Side-chain swaps in a nanobody against a murein L,D-transpeptidase

The target is a murein L,D-transpeptidase from Propionibacteriaceae.

Target sequence: MNVMRPGPALMERGSKGDDVKDLQARLKQIAWYSKLIDGVYGDGTVAAVKGFQAKREIPVTGEADQRTLDRLRAMTRKPTTDELNNVKPKAGSSTMSLDDRCLEGRVICISKKQRRLAWVVNGKIQDTMSVRFGSELTPTRNGVFSVYWKSRNHVSKLYDTAMPYALFFSGGQAVHYSADFAARGYNGSSHGCVNVRDKGAVAALFDAVREGDKVVVYAG

Starting nanobody, numbered sequentially along the chain: QVQLVESGGGSVQAGGSLRLSCAASGSIFEILVMGWYRQAPGKQRELVAAIDSGGNTKYADFVKGRFTISRDNAKNTVYLQMNSLKPEDTAVYYCKAYGLPRRGSTQVYQYWGQGTQVTVSS

A model of the two together, with the target as the first chain:
């Protein structure tokens, strides 16, 4: 009577194509799939789907039904072309081009063009992370600022949303973890804040940064 | 000119309570964060508690639930309810604010009060 029943399989062992690549890439984002993304629903994909289903307490079939896909899409972002083609992401360090204002002292460097934030100390990148910005209607401000307030468990009164690990630098604009960015990727924007999708990275940044540290937000 | 005026300090025996108030006045567009710092003789000034305009709070570890910060945004006033006071809480308590002096300002300014003495005798 109250047993959850699986829906029809939309993808299963033997399925091939771009839909399978999307599935594999999403499962890899949350560490259920570890093999190359090849677009073939083989044993590795079956095992990953079963693990995800068991953890999410939905019927463990190893087949991707609508419930499985809906749950997976709610917990992942649309895969990038690089992810789909097995391009290994660079370590969170050396690929970011720094503005000259980032080269001395303790600096949070934020590039709009590169969509990256670097924590830089004495010109040396300590860590980098992917970021998302405000829309054209509520843009993230360019310029040189200082971190004036840190709030570990911040909640935005204006938007009634969580902003963990918030590092405020310009009025109400802050660097913070965004569950929405983690879930939706670049299919969305902030209201002006600098969203980080890697919770561990921004937690480490929060612990390293002091009030008064410089923030540079630049276009290029 | 922005002025922060503290009140509510004084002497109390250990275990007692005091309520500090700090009102911000003067030409300021928006106060983003208000808080309390304290400085005992021979020691450095240290954070006690702070609160932003949205009600998010920060407390020093030594507070351990004994103090509660609150804020009235309409009055630009911050309060510190101090309960279960200990002789170690004896210090000058300073109000601090971060604010924007005018509409469109991108730079955040710091403002300090002159301090109010809190003395806790055993």
């Amino acid at each position: 009577m109250n047993v959850m029943r699986p829906g029809p399989a939309l993808m299963e062992r033997g399925s091939k194509g771009d839909d399978v690549k999307d599935l594999q890439a999403r499962l890899k984002q949350i560490a259920w799939y570890s093999k190359l993304i090849d677009g073939v629903y083989g044993d590795g994909t079956v095992a990953a789907v079963k693990g995800f289903q068991a953890k999410r307490e939905i019927p463990v079939t190893g087949e991707a039904d609508q419930r499985t896909l809906d749950r997976l899409r709610a917990m992942t972002r649309k895969p990038t072309t690089d992810e789909l083609n097995n391009v290994k992401p660079k370590a969170g360090s050396s690929t970011m081009s720094l503005d000259d204002r980032c080269l001395e002292g303790r600096v949070i460097c934020i590039s709009k063009k590169q969509r990256r934030l670097a924590w830089v100390v004495n010109g040396k990148i300590q860590d980098t992370m992917s970021v998302r910005f405000g829309s054209e209607l509520t843009p993230t401000r360019n310029g040189v600022f200082s971190v004036y307030w840190k709030s570990r468990n911040h909640v935005s009164k204006l938007y009634d949303t969580a902003m963990p690990y918030a590092l405020f630098f310009s009025g109400g604009q802050a660097v913070h973890y965004s569950a929405d960015f983690a879930a939706r990727g670049y299919n969305g924007s902030s209201h002006g804040c600098v969203n980080v999708r890697d919770k561990g990275a921004v937690a480490a940044l929060f612990d390293a940064v002091r009030e008064g540290d410089k923030v540079v937000v630049y276009a290029g | 000119q922005v002025q922060l005026v503290e009140s509510g300090g004084g002497s109390v025996q250990a275990g007692g309570s005091l309520r500090l108030s700090c009102a911000a006045s003067g030409s300021i567009f928006e106060i983003l964060v208000m808080g309390w710092y304290r400085q005992a003789p021979g020691k450095q000034r240290e954070l006690v508690a702070a609160i932003d305009s949205g009600g998010n709070t920060k407390y020093a570890d030594f507070v351990k639930g004994r103090f509660t910060i609150s804020r009235d945004n309409a009055k630009n006033t911050v309060y510190l309810q101090m309960n279960s006071l200990k002789p170690e809480d004896t210090a000058v308590y300073y109000c601090k604010a971060y604010g924007l002096p005018r509409r469109g300002s991108t730079q955040v300014y710091q403002y300090w009060g002159q301090g109010t003495q809190v003395t806790v005798s055993s």

The structures and binding effects described here, however plausible, are computed predictions and have not been measured.

1. As long as G54D is included, the binder is predicted to outbind the starting design. In CDR2, Gly54 only grazes the target's Lys157, whereas Asp54 rests against Ser156 and Lys157 and hydrogen-bonds to that lysine through its own backbone. An acidic side chain plausibly suits this lysine-bearing loop. Elsewhere, binder Asp52 gains packing and a hydrogen bond with target Trp149, and the backbone of binder Thr106 bonds to target Ser170, although binder Tyr98 loses its hydrogen bond to target Glu211. This candidate becomes the baseline.

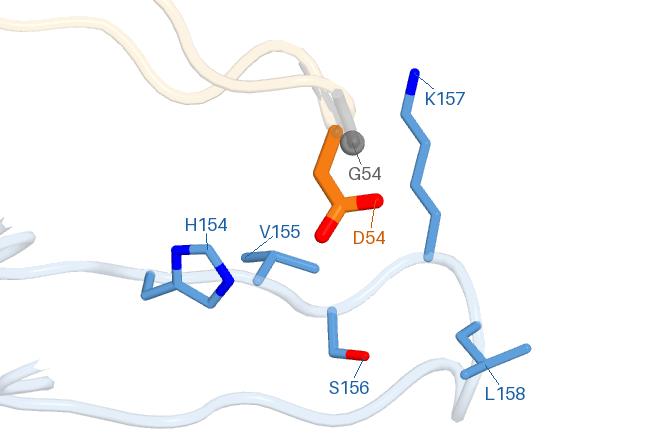
G54D, with the old residue in gray, the new one in orange and target residues His154 through Leu158 in blue. In every panel, a dashed line is a polar contact in that particular model; the discussion ignores those that don't recur across predictions.

2. Due to D54G and N56S, the predicted interaction is severely undermined. In the baseline, Asn56 of CDR2 lies against the target's His154 and hydrogen-bonds to both that residue and the backbone of Val155. The candidate cannot be placed reliably on the target. Since the starting design docks with Gly54, the reversion alone seems an incomplete explanation, and serine may be too short to reproduce the asparagine's bonds. Neither swap is kept.

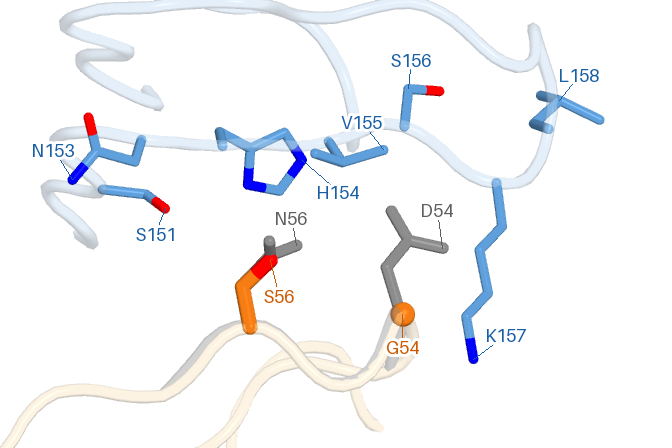
N56S and D54G beside target His154, Val155, Ser156 and Lys157.

3. Taken together, I51P and N56K appear to disfavor binding strongly in the model. Binder Ile51 has only marginal contact with target Trp149, but proline removes a backbone hydrogen-bond donor and could distort the start of CDR2. Lys56 replaces a compact amide with a long cation near the target's His154. No dependable structure emerges to tell these explanations apart, and the baseline stands.

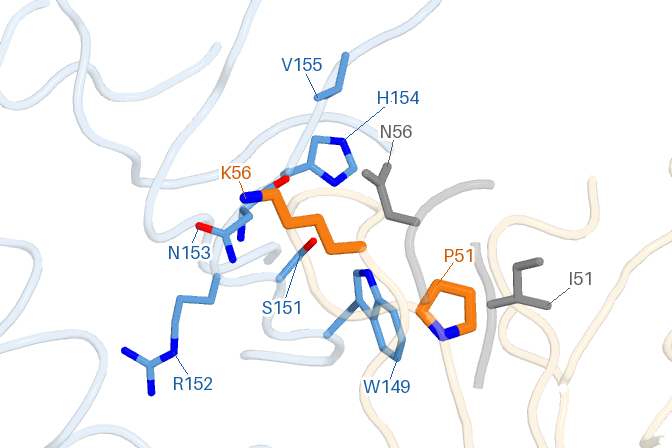
N56K and I51P, shown with target Trp149, His154 and Val155.

4. The binder bearing D52L and N56Y is predicted to engage the target about as tightly as the baseline does. Leu52 gives up the aspartate's hydrogen bonds to target Trp149 and His154, and packs against Trp149 and Phe168. Tyr56 likewise loses the asparagine's bonds and leans on target His154 and Val155. Binder Asp54 exchanges its earlier contacts with target Lys157 for backbone-to-backbone bonds with Lys157 and Leu158. Added nonpolar contact and these rearrangements may offset the lost bonds, but the swaps are not carried forward.

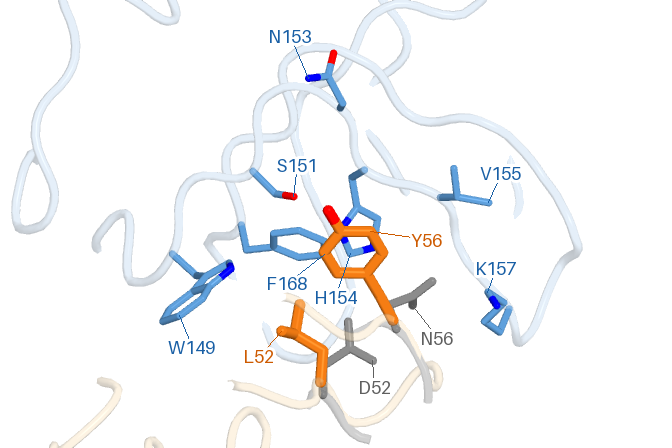
N56Y and D52L among target Trp149, His154, Val155 and Phe168.

5. With D54G and N56Y included, the binder is expected to underperform the baseline by a wide margin. The contacts of binder Asp54 and Asn56 with the target loop from His154 to Lys157 give way to an uncertain placement. Tyr56 is tolerated in candidate 4, so its acceptability seems to depend on its neighbors: Asp54, Leu52 or both. The baseline is unchanged.

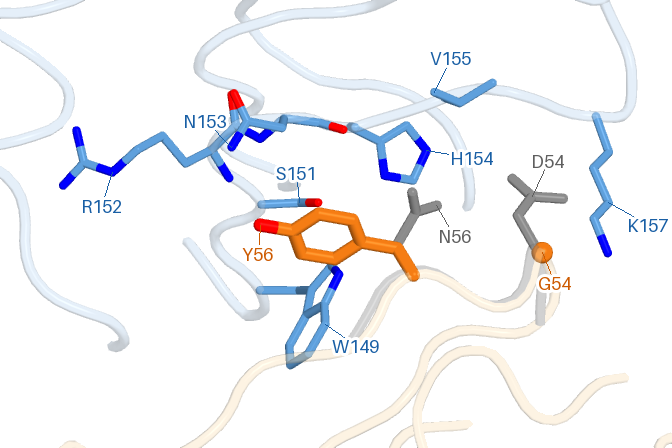
N56Y and D54G near target Trp149, His154, Val155 and Lys157.

6. Due to L32D and D52N, the modelled interaction is weakened. Leu32 of CDR1 normally sits against target Tyr148 and Gly171, where a carboxylate would probably be costly to bury. Asn52 preserves the shape of the binder's aspartate but changes the charge and acceptor pattern offered to target Trp149 and His154. Either could matter, and the candidate has no trustworthy docking from which to judge. Both swaps are dropped.

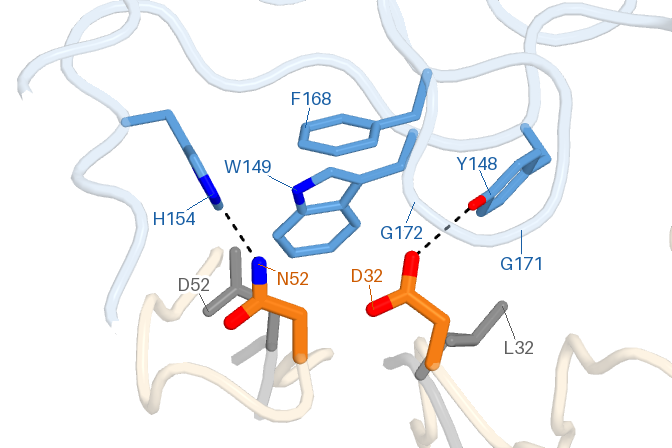
D52N and L32D with target Tyr148, Trp149, His154 and Gly171.

7. Taken as a pair, A50L and D54T are predicted to disfavor binding heavily. Binder Ala50 fits against target Trp149, and leucine may be too bulky for that space. Thr54 removes the negative charge beside target Lys157 and puts a branch close to the binder's backbone. The model settles on no clear arrangement, so neither swap can be singled out, and the baseline stays.

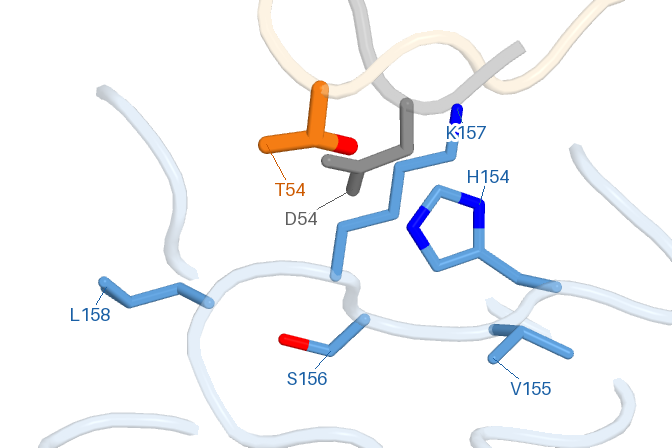
D54T beside the target stretch from His154 to Leu158.

8. The binder bearing N56G and L100I is computed to engage the target far less tightly than the baseline does. Glycine has no side chain to supply the bonds that binder Asn56 makes with target His154 and Val155. Leu100 of CDR3 merely brushes target Gly171, which makes position 56 the likelier cause, although isoleucine could alter the shape of CDR3. The complex is too uncertain to confirm either idea, and the pair is set aside.

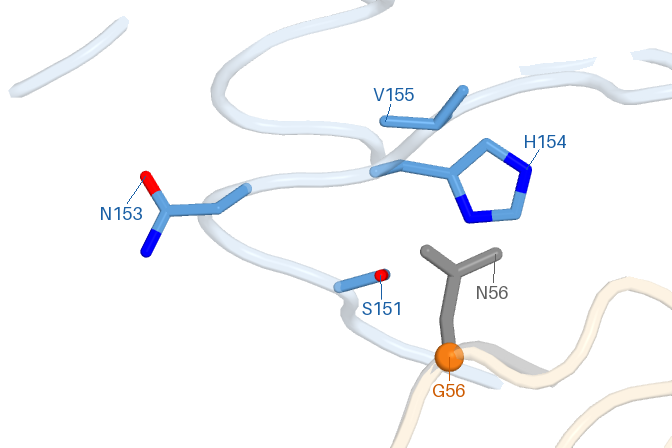
N56G with target Ser151, Asn153, His154 and Val155.

9. As long as Y98E is included, the binder is predicted to fall far short of the baseline. Tyr98 of CDR3 packs against the target's Tyr148, and with glutamate there no convincing complex forms. The swap replaces an aromatic surface with a negative charge near target Glu211, so lost packing and repulsion are both reasonable explanations. The baseline keeps its tyrosine.

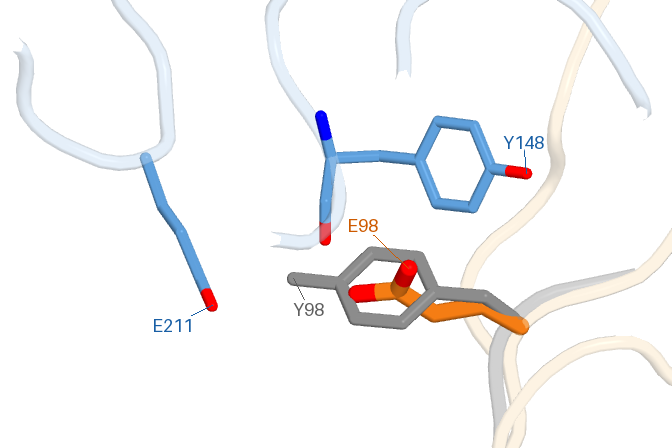
Y98E beside target Tyr148 and Glu211.

10. Due to I51L and Y98V, the predicted interaction is reinforced. Leu51 has as little contact with target Trp149 as isoleucine does, and Val98 maintains the packing against target Tyr148. Binder Asp54 gains contact with target His154 and a hydrogen bond to the backbone of Lys157. Read beside candidate 9, this suggests that position 98 needs a nonpolar surface but can do without a ring. The credit cannot be divided between the swaps, and both enter the baseline.

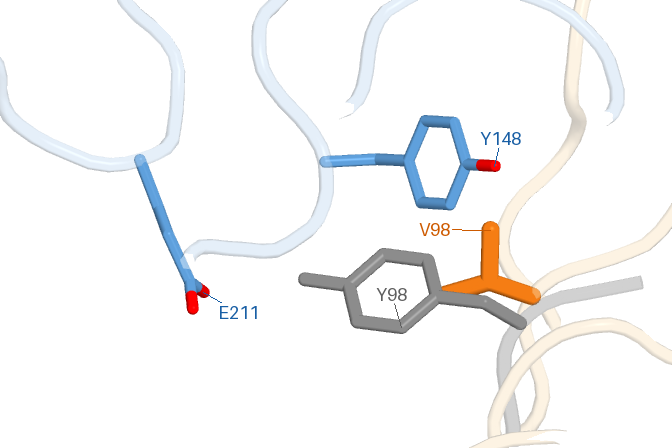
Y98V beside target Tyr148 and Glu211.

11. Taken on its own, T106G appears to favor binding in the model. Thr106 of CDR3 touches target Arg141 and bonds through its backbone to Ser170. Gly106 gives up the first contact, keeps the second and adds a backbone-to-backbone hydrogen bond with target Gly171, while binder Gln107 settles against target Phe145. Glycine's small size and flexibility probably let the two main chains approach more closely. The swap is carried forward.

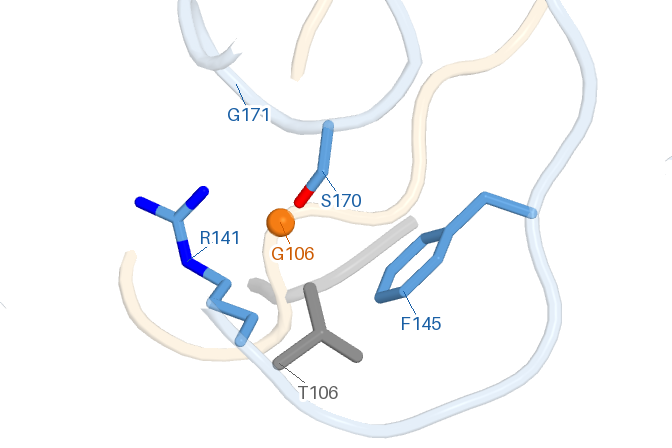
T106G among target Arg141, Phe145, Ser170 and Gly171.

12. The binder bearing K96N and V108I is expected to engage the target less tightly than the baseline does. Binder Lys96 forms a salt bridge with target Glu211, whereas the shorter, neutral Asn96 finds no lasting partner. Ile108 meets target Tyr148 just as valine does, but binder Gly106 loses its bond to target Ser170. The missing charge pair is a natural explanation, though the extra bulk at 108 could also shift CDR3. Neither swap is retained.

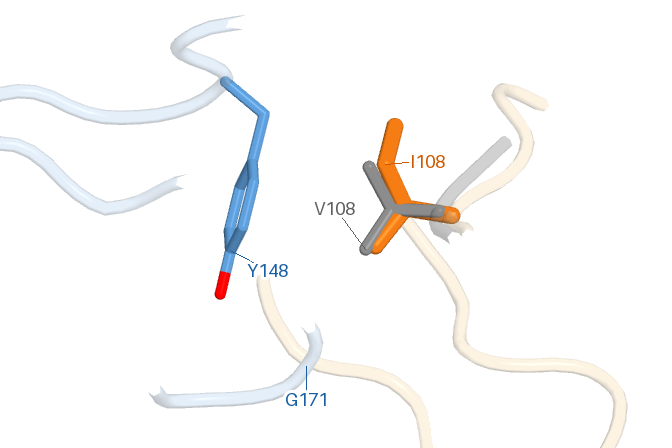
V108I next to target Tyr148 and Gly171.

13. With A50G and S105A included, the binder is predicted to outbind the baseline. Gly50 loses most of the alanine's contact with target Trp149, and Ala105, like the serine it replaces, only skims the target around Arg141. These local contacts do not explain the gain. Elsewhere, the binder's framework Tyr37 forms a hydrogen bond to target Glu211 and the backbone of binder Gly104 bonds to target Arg141, while binder Leu100 loses packing against target Gly171. A small reseating of the binder may be responsible. Both swaps join the baseline.

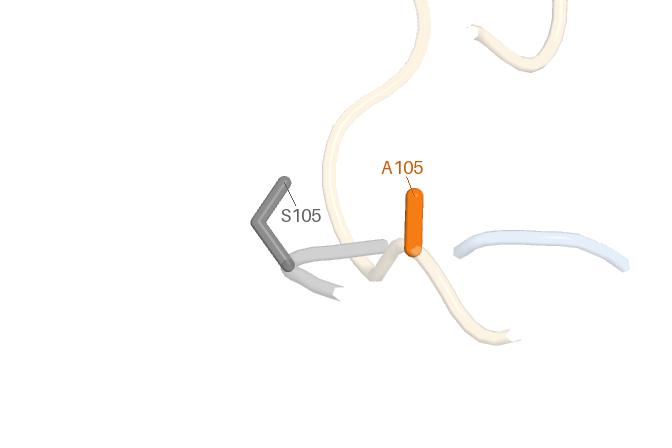
S105A, with no target residue close enough to be drawn.

14. With G104Q in place, the modelled interaction is essentially undisturbed. Gly104 and Gln104 make the same hydrogen bond to target Arg141. Because that bond comes from the binder's backbone, the added side chain seems to bring neither benefit nor obstruction. The baseline retains glycine.

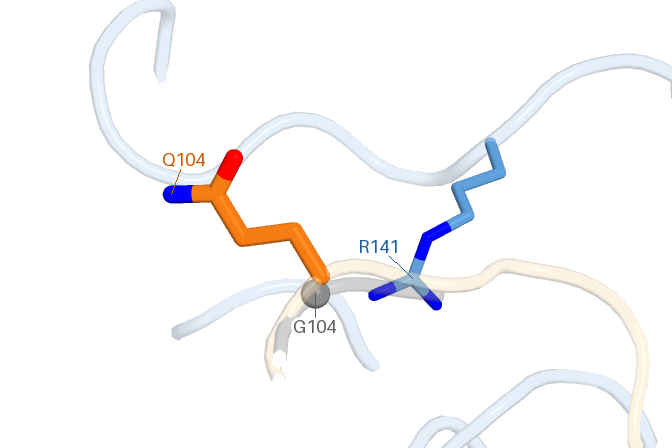
G104Q beside target Arg141.

15. Taken together, K96S and G104Q are predicted to disfavor binding strongly. Lys96 is only in slight contact with target Glu211 in this baseline, and Ser96 has no stable contact at all. Binder Tyr37 loses its bond to Glu211, Gln104 no longer bonds to target Arg141, and binder Gln107 leaves target Phe145. Since G104Q alone is neutral, K96S is implicated, at least in this pairing. The lysine may help to organize the surface facing Glu211 even without a close salt bridge. The baseline stands.

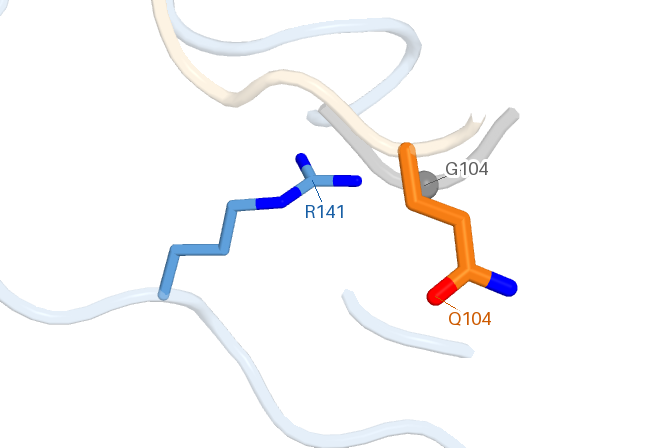
G104Q, shown with target Arg141.

16. The binder bearing S53D and G104Q is computed to engage the target about as tightly as the baseline does. Asp53, like serine, hardly reaches target Lys157, so the new charge forms no salt bridge. Gln104 keeps the backbone bond to target Arg141. A close approach of like charges between binder Arg71 and target Lys157 disappears, but with no evident net benefit, and neither swap is adopted.

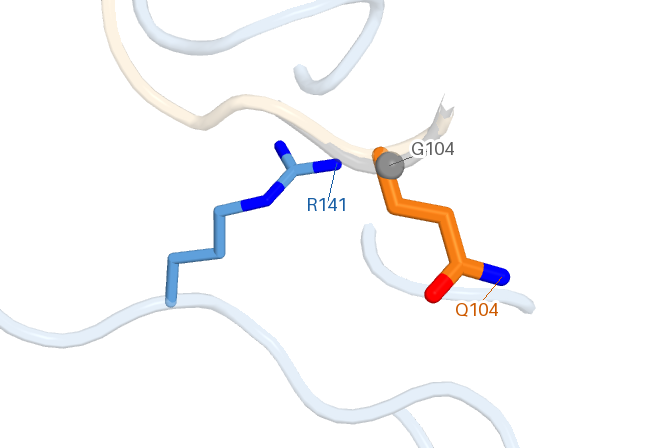
G104Q near target Arg141.

The best design overall is candidate 13, which carries A50G, I51L, G54D, Y98V, S105A and T106G. It is predicted to bind far better than the starting nanobody, and its interface is modelled with confidence.

Final sequence: QVQLVESGGGSVQAGGSLRLSCAASGSIFEILVMGWYRQAPGKQRELVAGLDSDGNTKYADFVKGRFTISRDNAKNTVYLQMNSLKPEDTAVYYCKAVGLPRRGAGQVYQYWGQGTQVTVSS

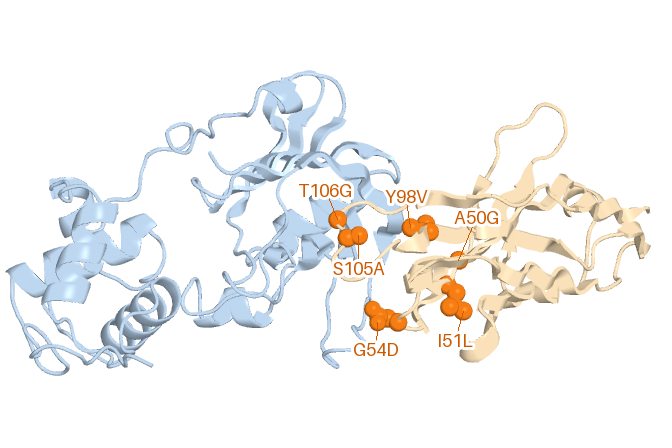
The whole final complex, with the target in pale blue, the binder in pale orange and the side chains that differ from the start as orange spheres.

Against this target, the predictions favor a binder that covers the aromatic pair Tyr148 and Trp149 with modest nonpolar side chains, here Leu32, Val33, Val98 and Val108. Around that patch they favor short polar residues in CDR2. Binder Asp52, Asp54 and Asn56 all hydrogen-bond to target His154, and also bond to target Trp149, the Lys157 backbone and the Val155 backbone, respectively. Leucine and tyrosine together are a tolerated alternative at 52 and 56. Near target Glu211, the favored binder has Lys58 as a salt-bridge partner and Tyr37 as a hydrogen-bond partner, and it retains Lys96.

In CDR3, the predictions favor close main-chain contact. Binder Gly106 meets target Ser170 and Gly171, Gln107 engages the target's Val144 backbone and Phe145, and either glycine or glutamine at 104 supplies a backbone bond to target Arg141. Small residues at binder positions 50 and 105 are favored as a pair.

The clearest things to avoid are glutamate at binder position 98 and the loss of Lys96. On the weaker evidence of paired swaps, the predictions also discourage a negative charge at 32, bulk at 50, proline at 51, the removal of Asp54, and serine, glycine or lysine in place of Asn56.